Q: An isoleucine sits on a strand of bacterial 5-hydroxyisourate hydrolase, flanked by acidic loops. How does this nanobody meet it?

The target is: MTRLSTHVLDQRNGKPAAGVLVTLTRVGDPEPIARLRTNADGRLDAPLLEEGEGGTYQLEFEVKDYFEASGVSSPFLDRVPVQVTLAATESYHVPLLITPWSYSVYRGS

The starting nanobody is: QLQLVESGGGLVQAGGSMRLSCAASRNLHYLRMGWHRQAPGKQRELVAKIGSSKTTYADSVKGRFTISRDNTKNTVYLQMNSLKVEDTAVYYCAAGPSSAYWYYWGQGTQVTVSS

Folding the sequences together gives this model.
Amino acid sequence: MTRLSTHVLDQRNGKPAAGVLVTLTRVGDPEPIARLRTNADGRLDAPLLEEGEGGTYQLEFEVKDYFEASGVSSPFLDRVPVQVTLAATESYHVPLLITPWSYSVYRGS
Amino acid sequence: QLQLVESGGGLVQAGGSMRLSCAASRNLHYLRMGWHRQAPGKQRELVAKIGSSKTTYADSVKGRFTISRDNTKNTVYLQMNSLKVEDTAVYYCAAGPSSAYWYYWGQGTQVTVSS
């Protein structure tokens, strides 16, 4: 059974990114299957996927809305898509590090 | 838009059986599906869920209810046996990627168990 979680870190302000809207979609399916906001720790209160099926999914992060809600201009990045292929019986943690101009994504250990 | 439509509810005598169906407007094989219920004056509770390979039941229905799915018909079922008056509720079908988050909900179907 496949598990997927994320953590959003605001590198511009050196803190967790609270209130970031995260949308999950299965690739090949035009409609989302989850839409959640990060909490005060920049994490979700529930995993995006739990006891799920392996396959290719896309996370989408509303980075511009986050920065502008916090009073920071974000003229370059808007929504950040992250497409990942998940194995059937693994847990994945996928942190996102953001500024208004750049992001980094990786599989956490 | 994904739609979930429940059917099969109605009136049944205690000790009886009933099967609920939940038809999805498209294939949901990769999503968890579940049945929830809400009795008058109570909070909605999970009754049963089915993922890619695993089923889970509320303690109050274990051994009496069975969840199953037929991905060729985009349908999930709840077989309810040995029904009790306390099983009286509106039953909702739901789908989502996590047991803590049910993204799609049906409109509900009433089940009434008479003594």
């Amino acid at each position: 059974m496949t598990r997927l979680s994320t953590h959003v870190l605001d590198q511009r302000n050196g803190k967790p990114a609270a209130g970031v809207l995260v949308t999950l979609t299965r690739v090949g399916d035009p409609e989302p299957i989850a839409r959640l906001r990060t909490n005060a720790d920049g994490r979700l209160d529930a995993p995006l996927l739990e006891e799920g099926e392996g396959g290719t999914y896309q996370l989408e992060f509303e980075v511009k809305d986050y920065f502008e809600a916090s009073g920071v201009s974000s003229p370059f990045l808007d929504r950040v898509p992250v497409q990942v292929t998940l194995a059937a019986t693994e847990s994945y943690h996928v942190p996102l590090l953001i500024t208004p101009w750049s992001y980094s994504v990786y599989r956490g250990s | 838009q994904l739609q979930l439509v429940e059917s099969g509810g109605g009136l049944v005598q205690a000790g009886g059986s009933m099967r609920l169906s939940c038809a999805a407007s498209r294939n949901l094989h990769y999503l968890r599906m579940g049945w929830h219920r809400q009795a008058p004056g109570k909070q909605r509770e999970l009754v049963a869920k089915i993922g890619s390979s695993k089923t889970t039941y509320a303690d109050s229905v274990k051994g009496r209810f069975t969840i199953s799915r037929d991905n060729t018909k985009n349908t999930v079922y709840l077989q309810m046996n040995s029904l009790k008056v306390e099983d009286t509720a509106v039953y909702y079908c739901a789908a989502g990627p996590s047991s803590a988050y049910w993204y799609y909900w049906g409109q509900g179907t009433q089940v009434t168990v008479s003594s």

A: All structures here are computed rather than measured, as is every verdict on binding. Numbering is sequential along each chain, without an antibody scheme.

That isoleucine, target I33, touches binder Y30 and L31 in CDR1, and P97 and Y103 in CDR3. Nearby, binder R26 and R32 form salt bridges with target D29 and E51, respectively.

Q: Each round changes the parent, the best nanobody so far. What comes of L31P+S53T+Y101W?

A: It ranks far lower, with no reliable pose. In the parent, L31 touches target I33, while Y101 lies against target A34 and L36. Proline may distort CDR1, or tryptophan may fit poorly, but the changes cannot be separated.

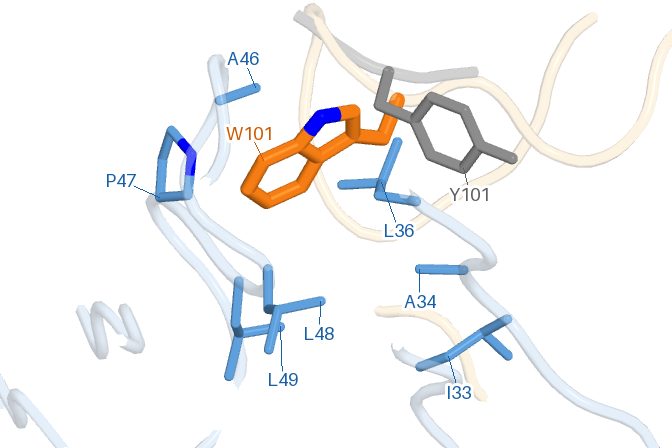
Y101W laid onto the parent's pose near target A34 and L36, with the old side chain gray, the new one orange and target residues blue. These views use one predicted model apiece and draw its polar contacts as dashes; only those that persist from model to model count as bonds in the text.

Q: What about R32L?

A: Computed binding goes up, making this the parent. Leucine gives up the salt bridge to target E51, which binder K49 takes over, and binder S99 loses its hydrogen bonds to target E50. The arginine seems dispensable when a neighboring lysine can supply the charge.

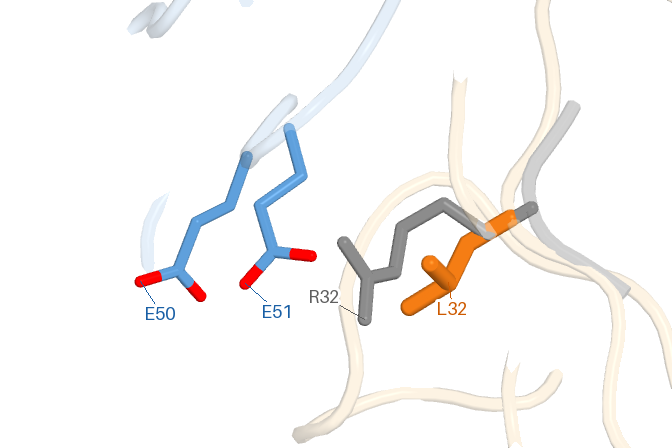
R32L beside target E50 and E51.

Q: And L31I+Y101D?

A: The ranking holds about level, so the parent stays. Isoleucine keeps the contact with target I33. Aspartate only grazes target A34 and L36 and loses the hydrogen bond to the R35 backbone. New bonds from binder S52 to the backbone of target E51 and G52 may compensate.

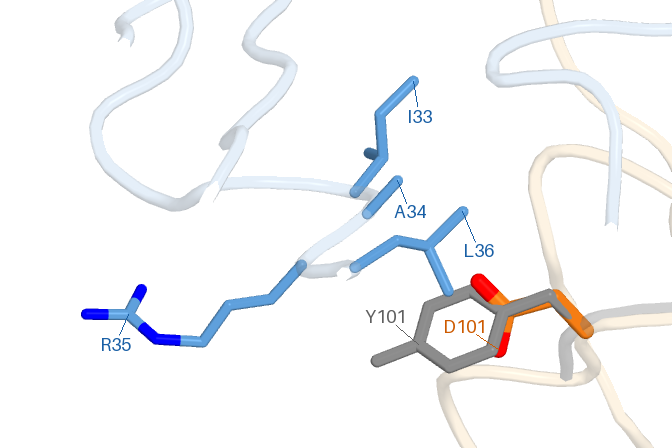
Y101D near target A34, R35 and L36.

Q: How does Y30E+P97N+S98T fare?

A: Predicted binding drops sharply, and no dependable pose emerges. The parent's Y30 hydrogen-bonds to target D29, and its P97 rests against target I33, L48 and L49. Acid beside acid, or a polar amide against hydrophobic residues, could be the trouble.

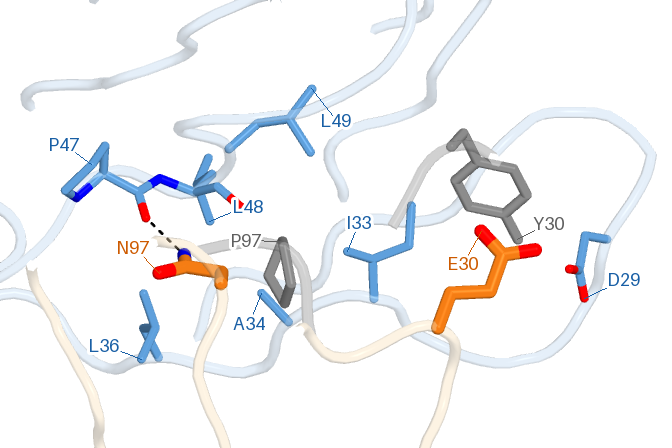
P97N and Y30E with target D29, I33, L48 and L49.

Q: What does P97A+S98N+Y101Q do?

A: It ranks higher, and all three changes carry forward. A97 keeps the backbone bond to target E50 and adds one to I33, plausibly because alanine has the backbone NH that proline lacks. N98 bonds to the backbone of target P47 and L48, and Q101 preserves the bond to target R35. Binder K49 switches to target E50, while S52 gains bonds to target E51 and G52. No single change can take the credit.

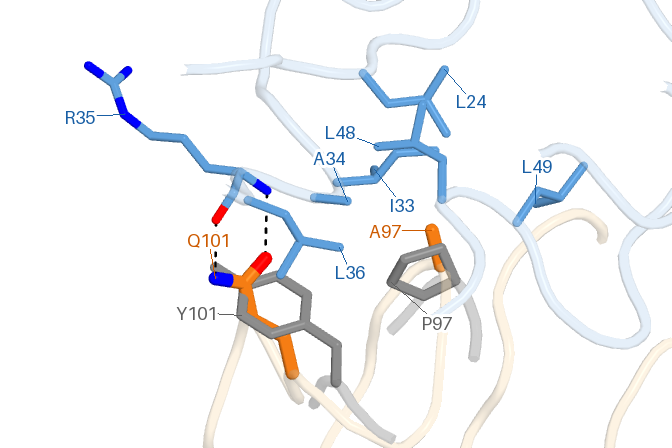
P97A and Y101Q with target I33, R35, L36 and L49.

Q: Where does Y30E+S52E land?

A: Far below the parent, with no trustworthy placement. Y30 normally bonds to target D29, and S52 to the backbone of target E51 and G52. Both glutamates would face acidic loops, so repulsion is a reasonable guess.

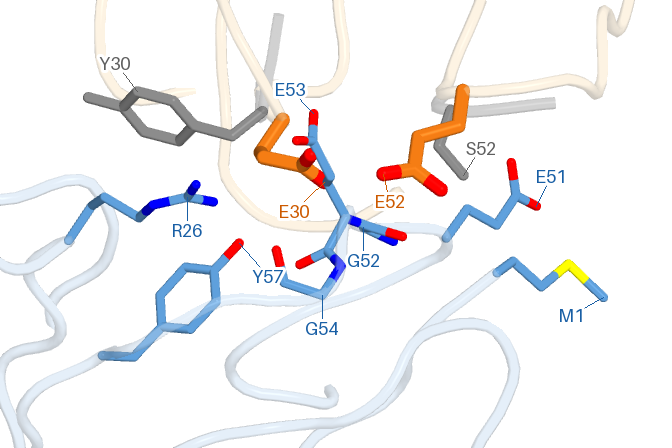
Y30E+S52E laid onto the parent's pose near target R26, E51, G52 and E53.

Q: What happens with K54S+Y103L?

A: Computed binding rises, and this becomes the parent. Lysine merely rests against target E51, whereas serine hydrogen-bonds to it through both backbone and side chain. L103 keeps contact with target I33 and A34 but lets go of P32. Binder L2 gains packing against target E31, though binder S52 and N98 lose some hydrogen bonding. Either change could drive the gain.

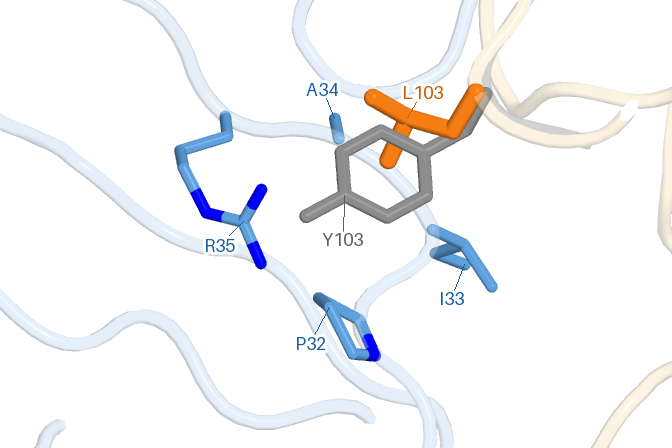
Y103L beside target P32, I33 and A34.

Q: And L28I+N98T?

A: Predicted binding is essentially unchanged, and neither change is kept. Position 28 makes no lasting target contact with either side chain. Threonine preserves asparagine's bond to the target P47 backbone and adds one to E50, suggesting that either small polar residue suits this spot.

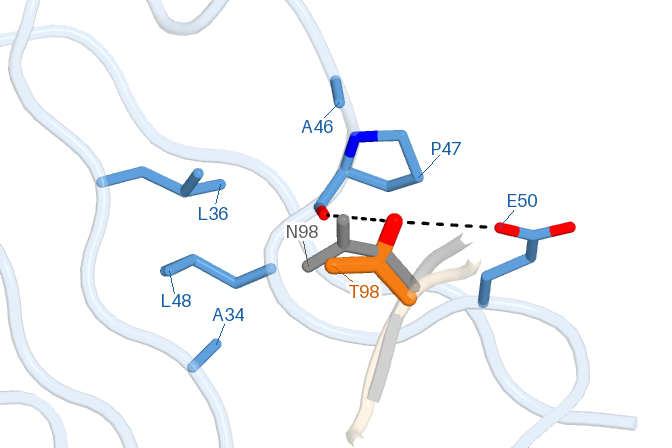
N98T near target P47, L48 and E50.

Q: How about R26Y on the binder?

A: It ranks lower. Tyrosine still lies against target D29, but arginine's salt bridges to target D29 and E31 disappear. Positive charge probably matters beside this acidic loop.

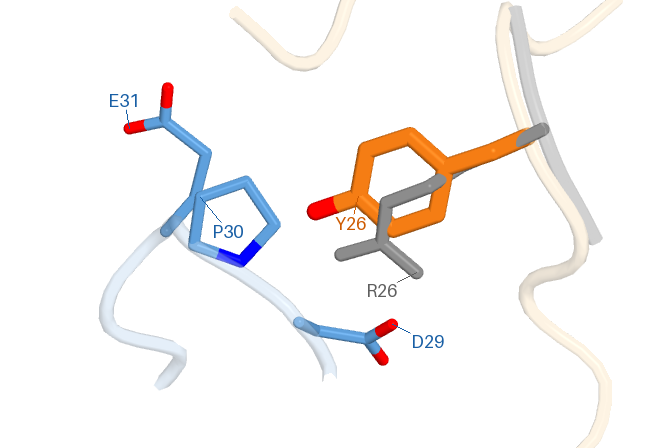
Binder R26Y beside target D29 and E31.

Q: What does Y30I give?

A: Computed binding goes down. Isoleucine still touches target R26, but loses the contacts with target I33 and E53 and the hydrogen bond to D29. Tyrosine's reach and hydroxyl both appear useful.

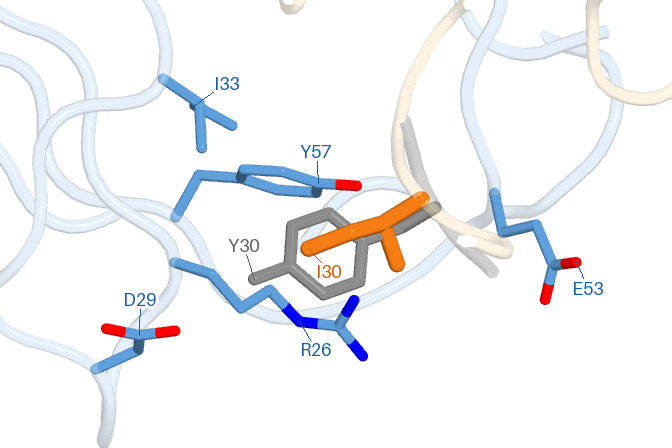
Y30I among target R26, D29, I33 and E53.

Q: What follows from S54K+A97P+N98S?

A: A much lower rank, without a credible pose. These reversions remove the serine that bonds to target E51, the backbone NH available to target I33, and the asparagine that bonds to target P47. Yet the starting nanobody docks with these same residues, so the lost contacts do not fully explain the result.

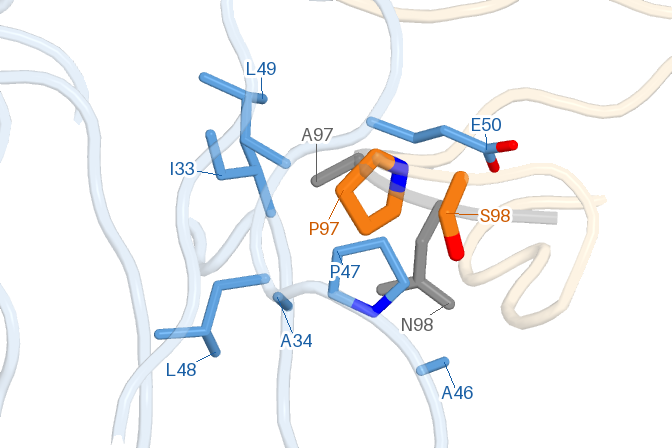
A97P and N98S near target I33, P47 and E50.

Q: And S54R+L103F?

A: This pair ranks lower. Arginine trades serine's hydrogen bonds for a salt bridge with target E51, and phenylalanine extends leucine's contacts to target P32 and R35. The contacts offer no clear reason for the decline.

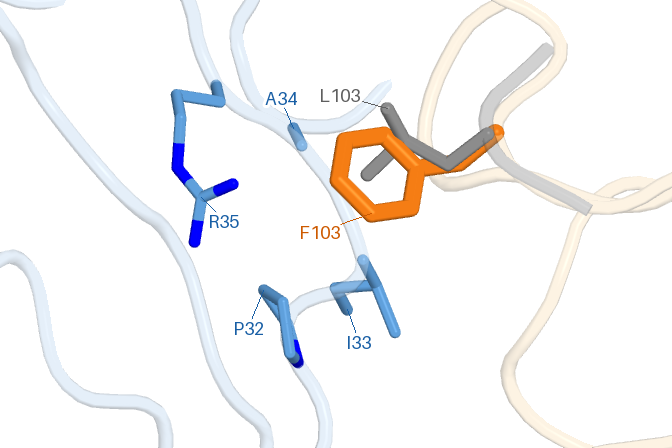
L103F against target P32, I33, A34 and R35.

Q: How does S52Y+N98F compare?

A: Modelled binding falls steeply. Y52 bonds to the target E51 backbone instead of G52. F98 spreads across target A34, L36 and A46 through L48 but loses the bond to P47, while binder Q101 stops packing against target L36. The rings may crowd out a better polar fit.

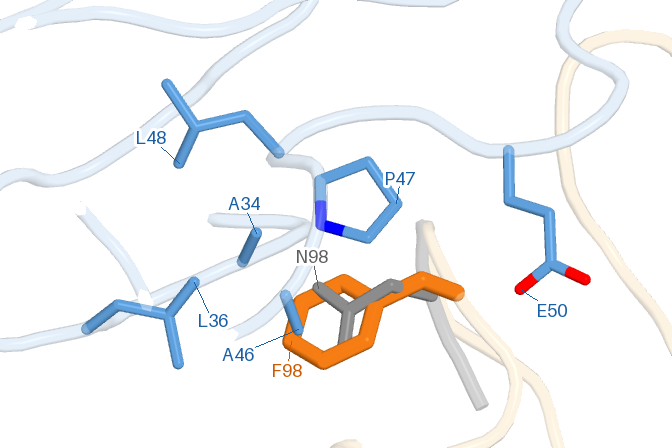
N98F among target A34, L36, A46, P47 and L48.

Q: What about L32Y+A97Y+N98V?

A: It ranks far lower and finds no convincing pose. The parent's L32 touches target E50, its A97 sits against target I33 and L49, and its N98 bonds to target P47. Tyrosine may be too large at 97, and valine's side chain cannot hydrogen-bond, but neither effect is isolated.

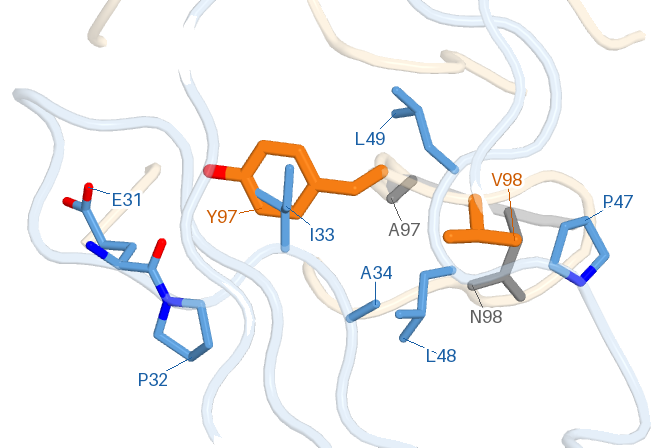
A97Y and N98V laid onto the parent's pose near target I33, P47 and L49.

Q: Where does Y30P+A100L+L103F rank?

A: Much lower. L100 gains packing against target D45 and A46, and F103 again covers target P32 through R35. P30, however, keeps only the contact with target R26. That echoes Y30I, making the missing tyrosine a likely contributor.

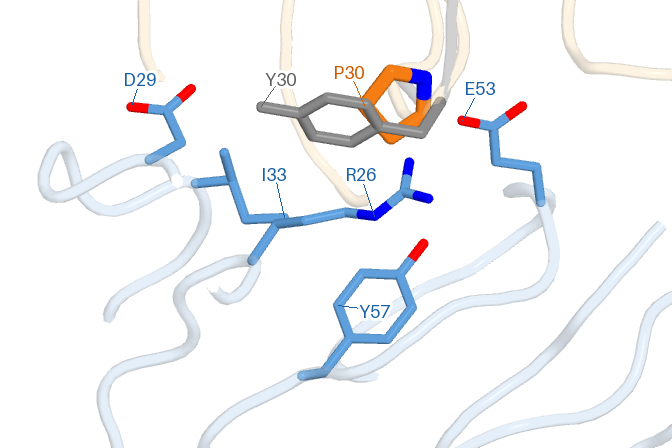
Y30P near target R26, D29, I33 and E53.

Q: What comes of S53R+A97W?

A: Computed binding goes down a long way, leaving the pose uncertain. The serine that hydrogen-bonds to target E51 is gone, and tryptophan must fit where alanine meets target I33 and L49. Crowding there could disrupt the backbone pairing.

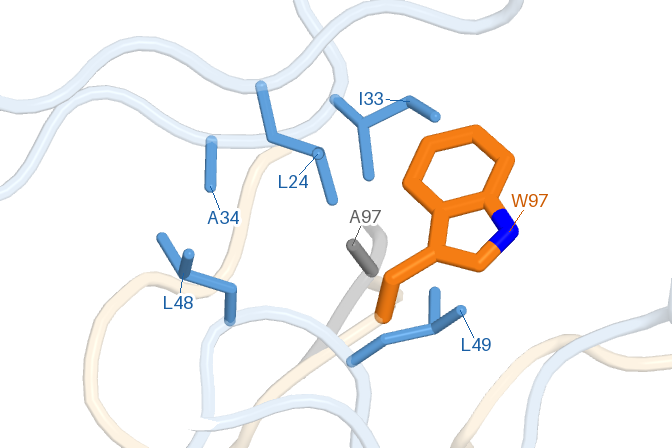
A97W among target L24, I33, L48 and L49.

Q: And S53N+Q101W?

A: It falls far below the parent. N53 loses the bond to target E51 and only brushes target M1. W101 touches target L36 but gives up both packing and hydrogen bonding with R35. Either loss could contribute.

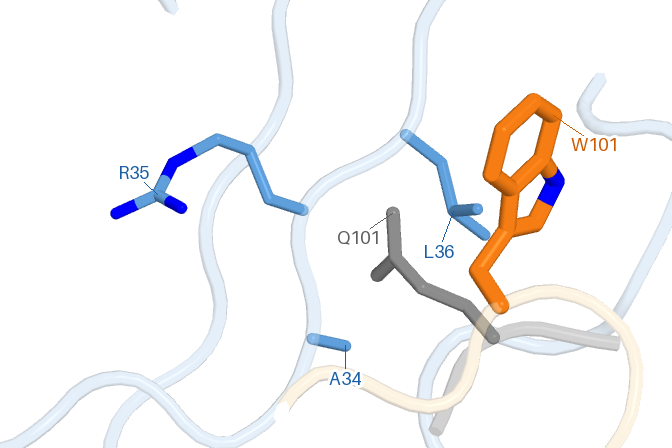
Q101W beside target A34, R35 and L36.

Q: Which design ranks highest overall?

A: The one carrying R32L+K54S+P97A+S98N+Y101Q+Y103L. It ranks far above the start, with a confidently predicted interface in which binder S99 again bonds to target E50.

Its sequence is: QLQLVESGGGLVQAGGSMRLSCAASRNLHYLLMGWHRQAPGKQRELVAKIGSSSTTYADSVKGRFTISRDNTKNTVYLQMNSLKVEDTAVYYCAAGANSAQWLYWGQGTQVTVSS

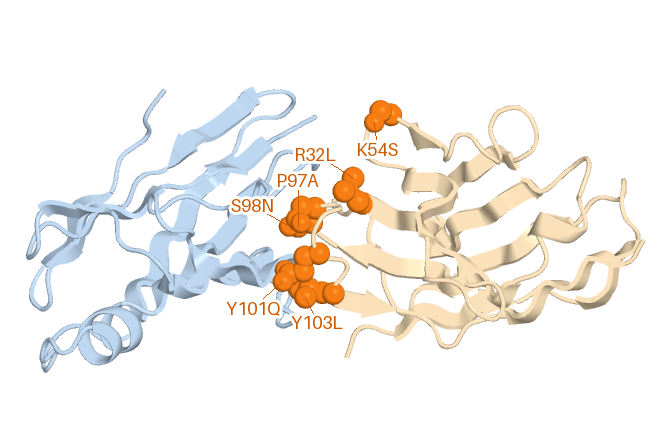
The final complex, with the target pale blue, the binder pale orange and side chains that differ from the start as orange spheres.

Q: What does this target want from a binder?

A: The predictions favor hydrophobic cover for target I33, supplied by binder Y30, leucine or isoleucine at 31, A97 and L103. Small A97 also pairs its backbone with target I33 and E50, while Y30 reaches target D29.

Around that center, they favor positive charge at binder 26, facing target D29 and E31, with binder K49 meeting target E50. Serines at binder 52 to 54 hydrogen-bond along target E51 and G52. Asparagine or threonine at binder 98 and glutamine at 101 engage the target backbone at P47 and R35.

They disfavor replacing binder R26 or Y30. On the weaker evidence of combined changes, they also disfavor acids at 30 and 52, prolines at 30 and 31, large rings at 97 and 98, and tryptophan at 101. An acidic site does not reward every positive charge, either: the best design has neutral residues at 32 and 54.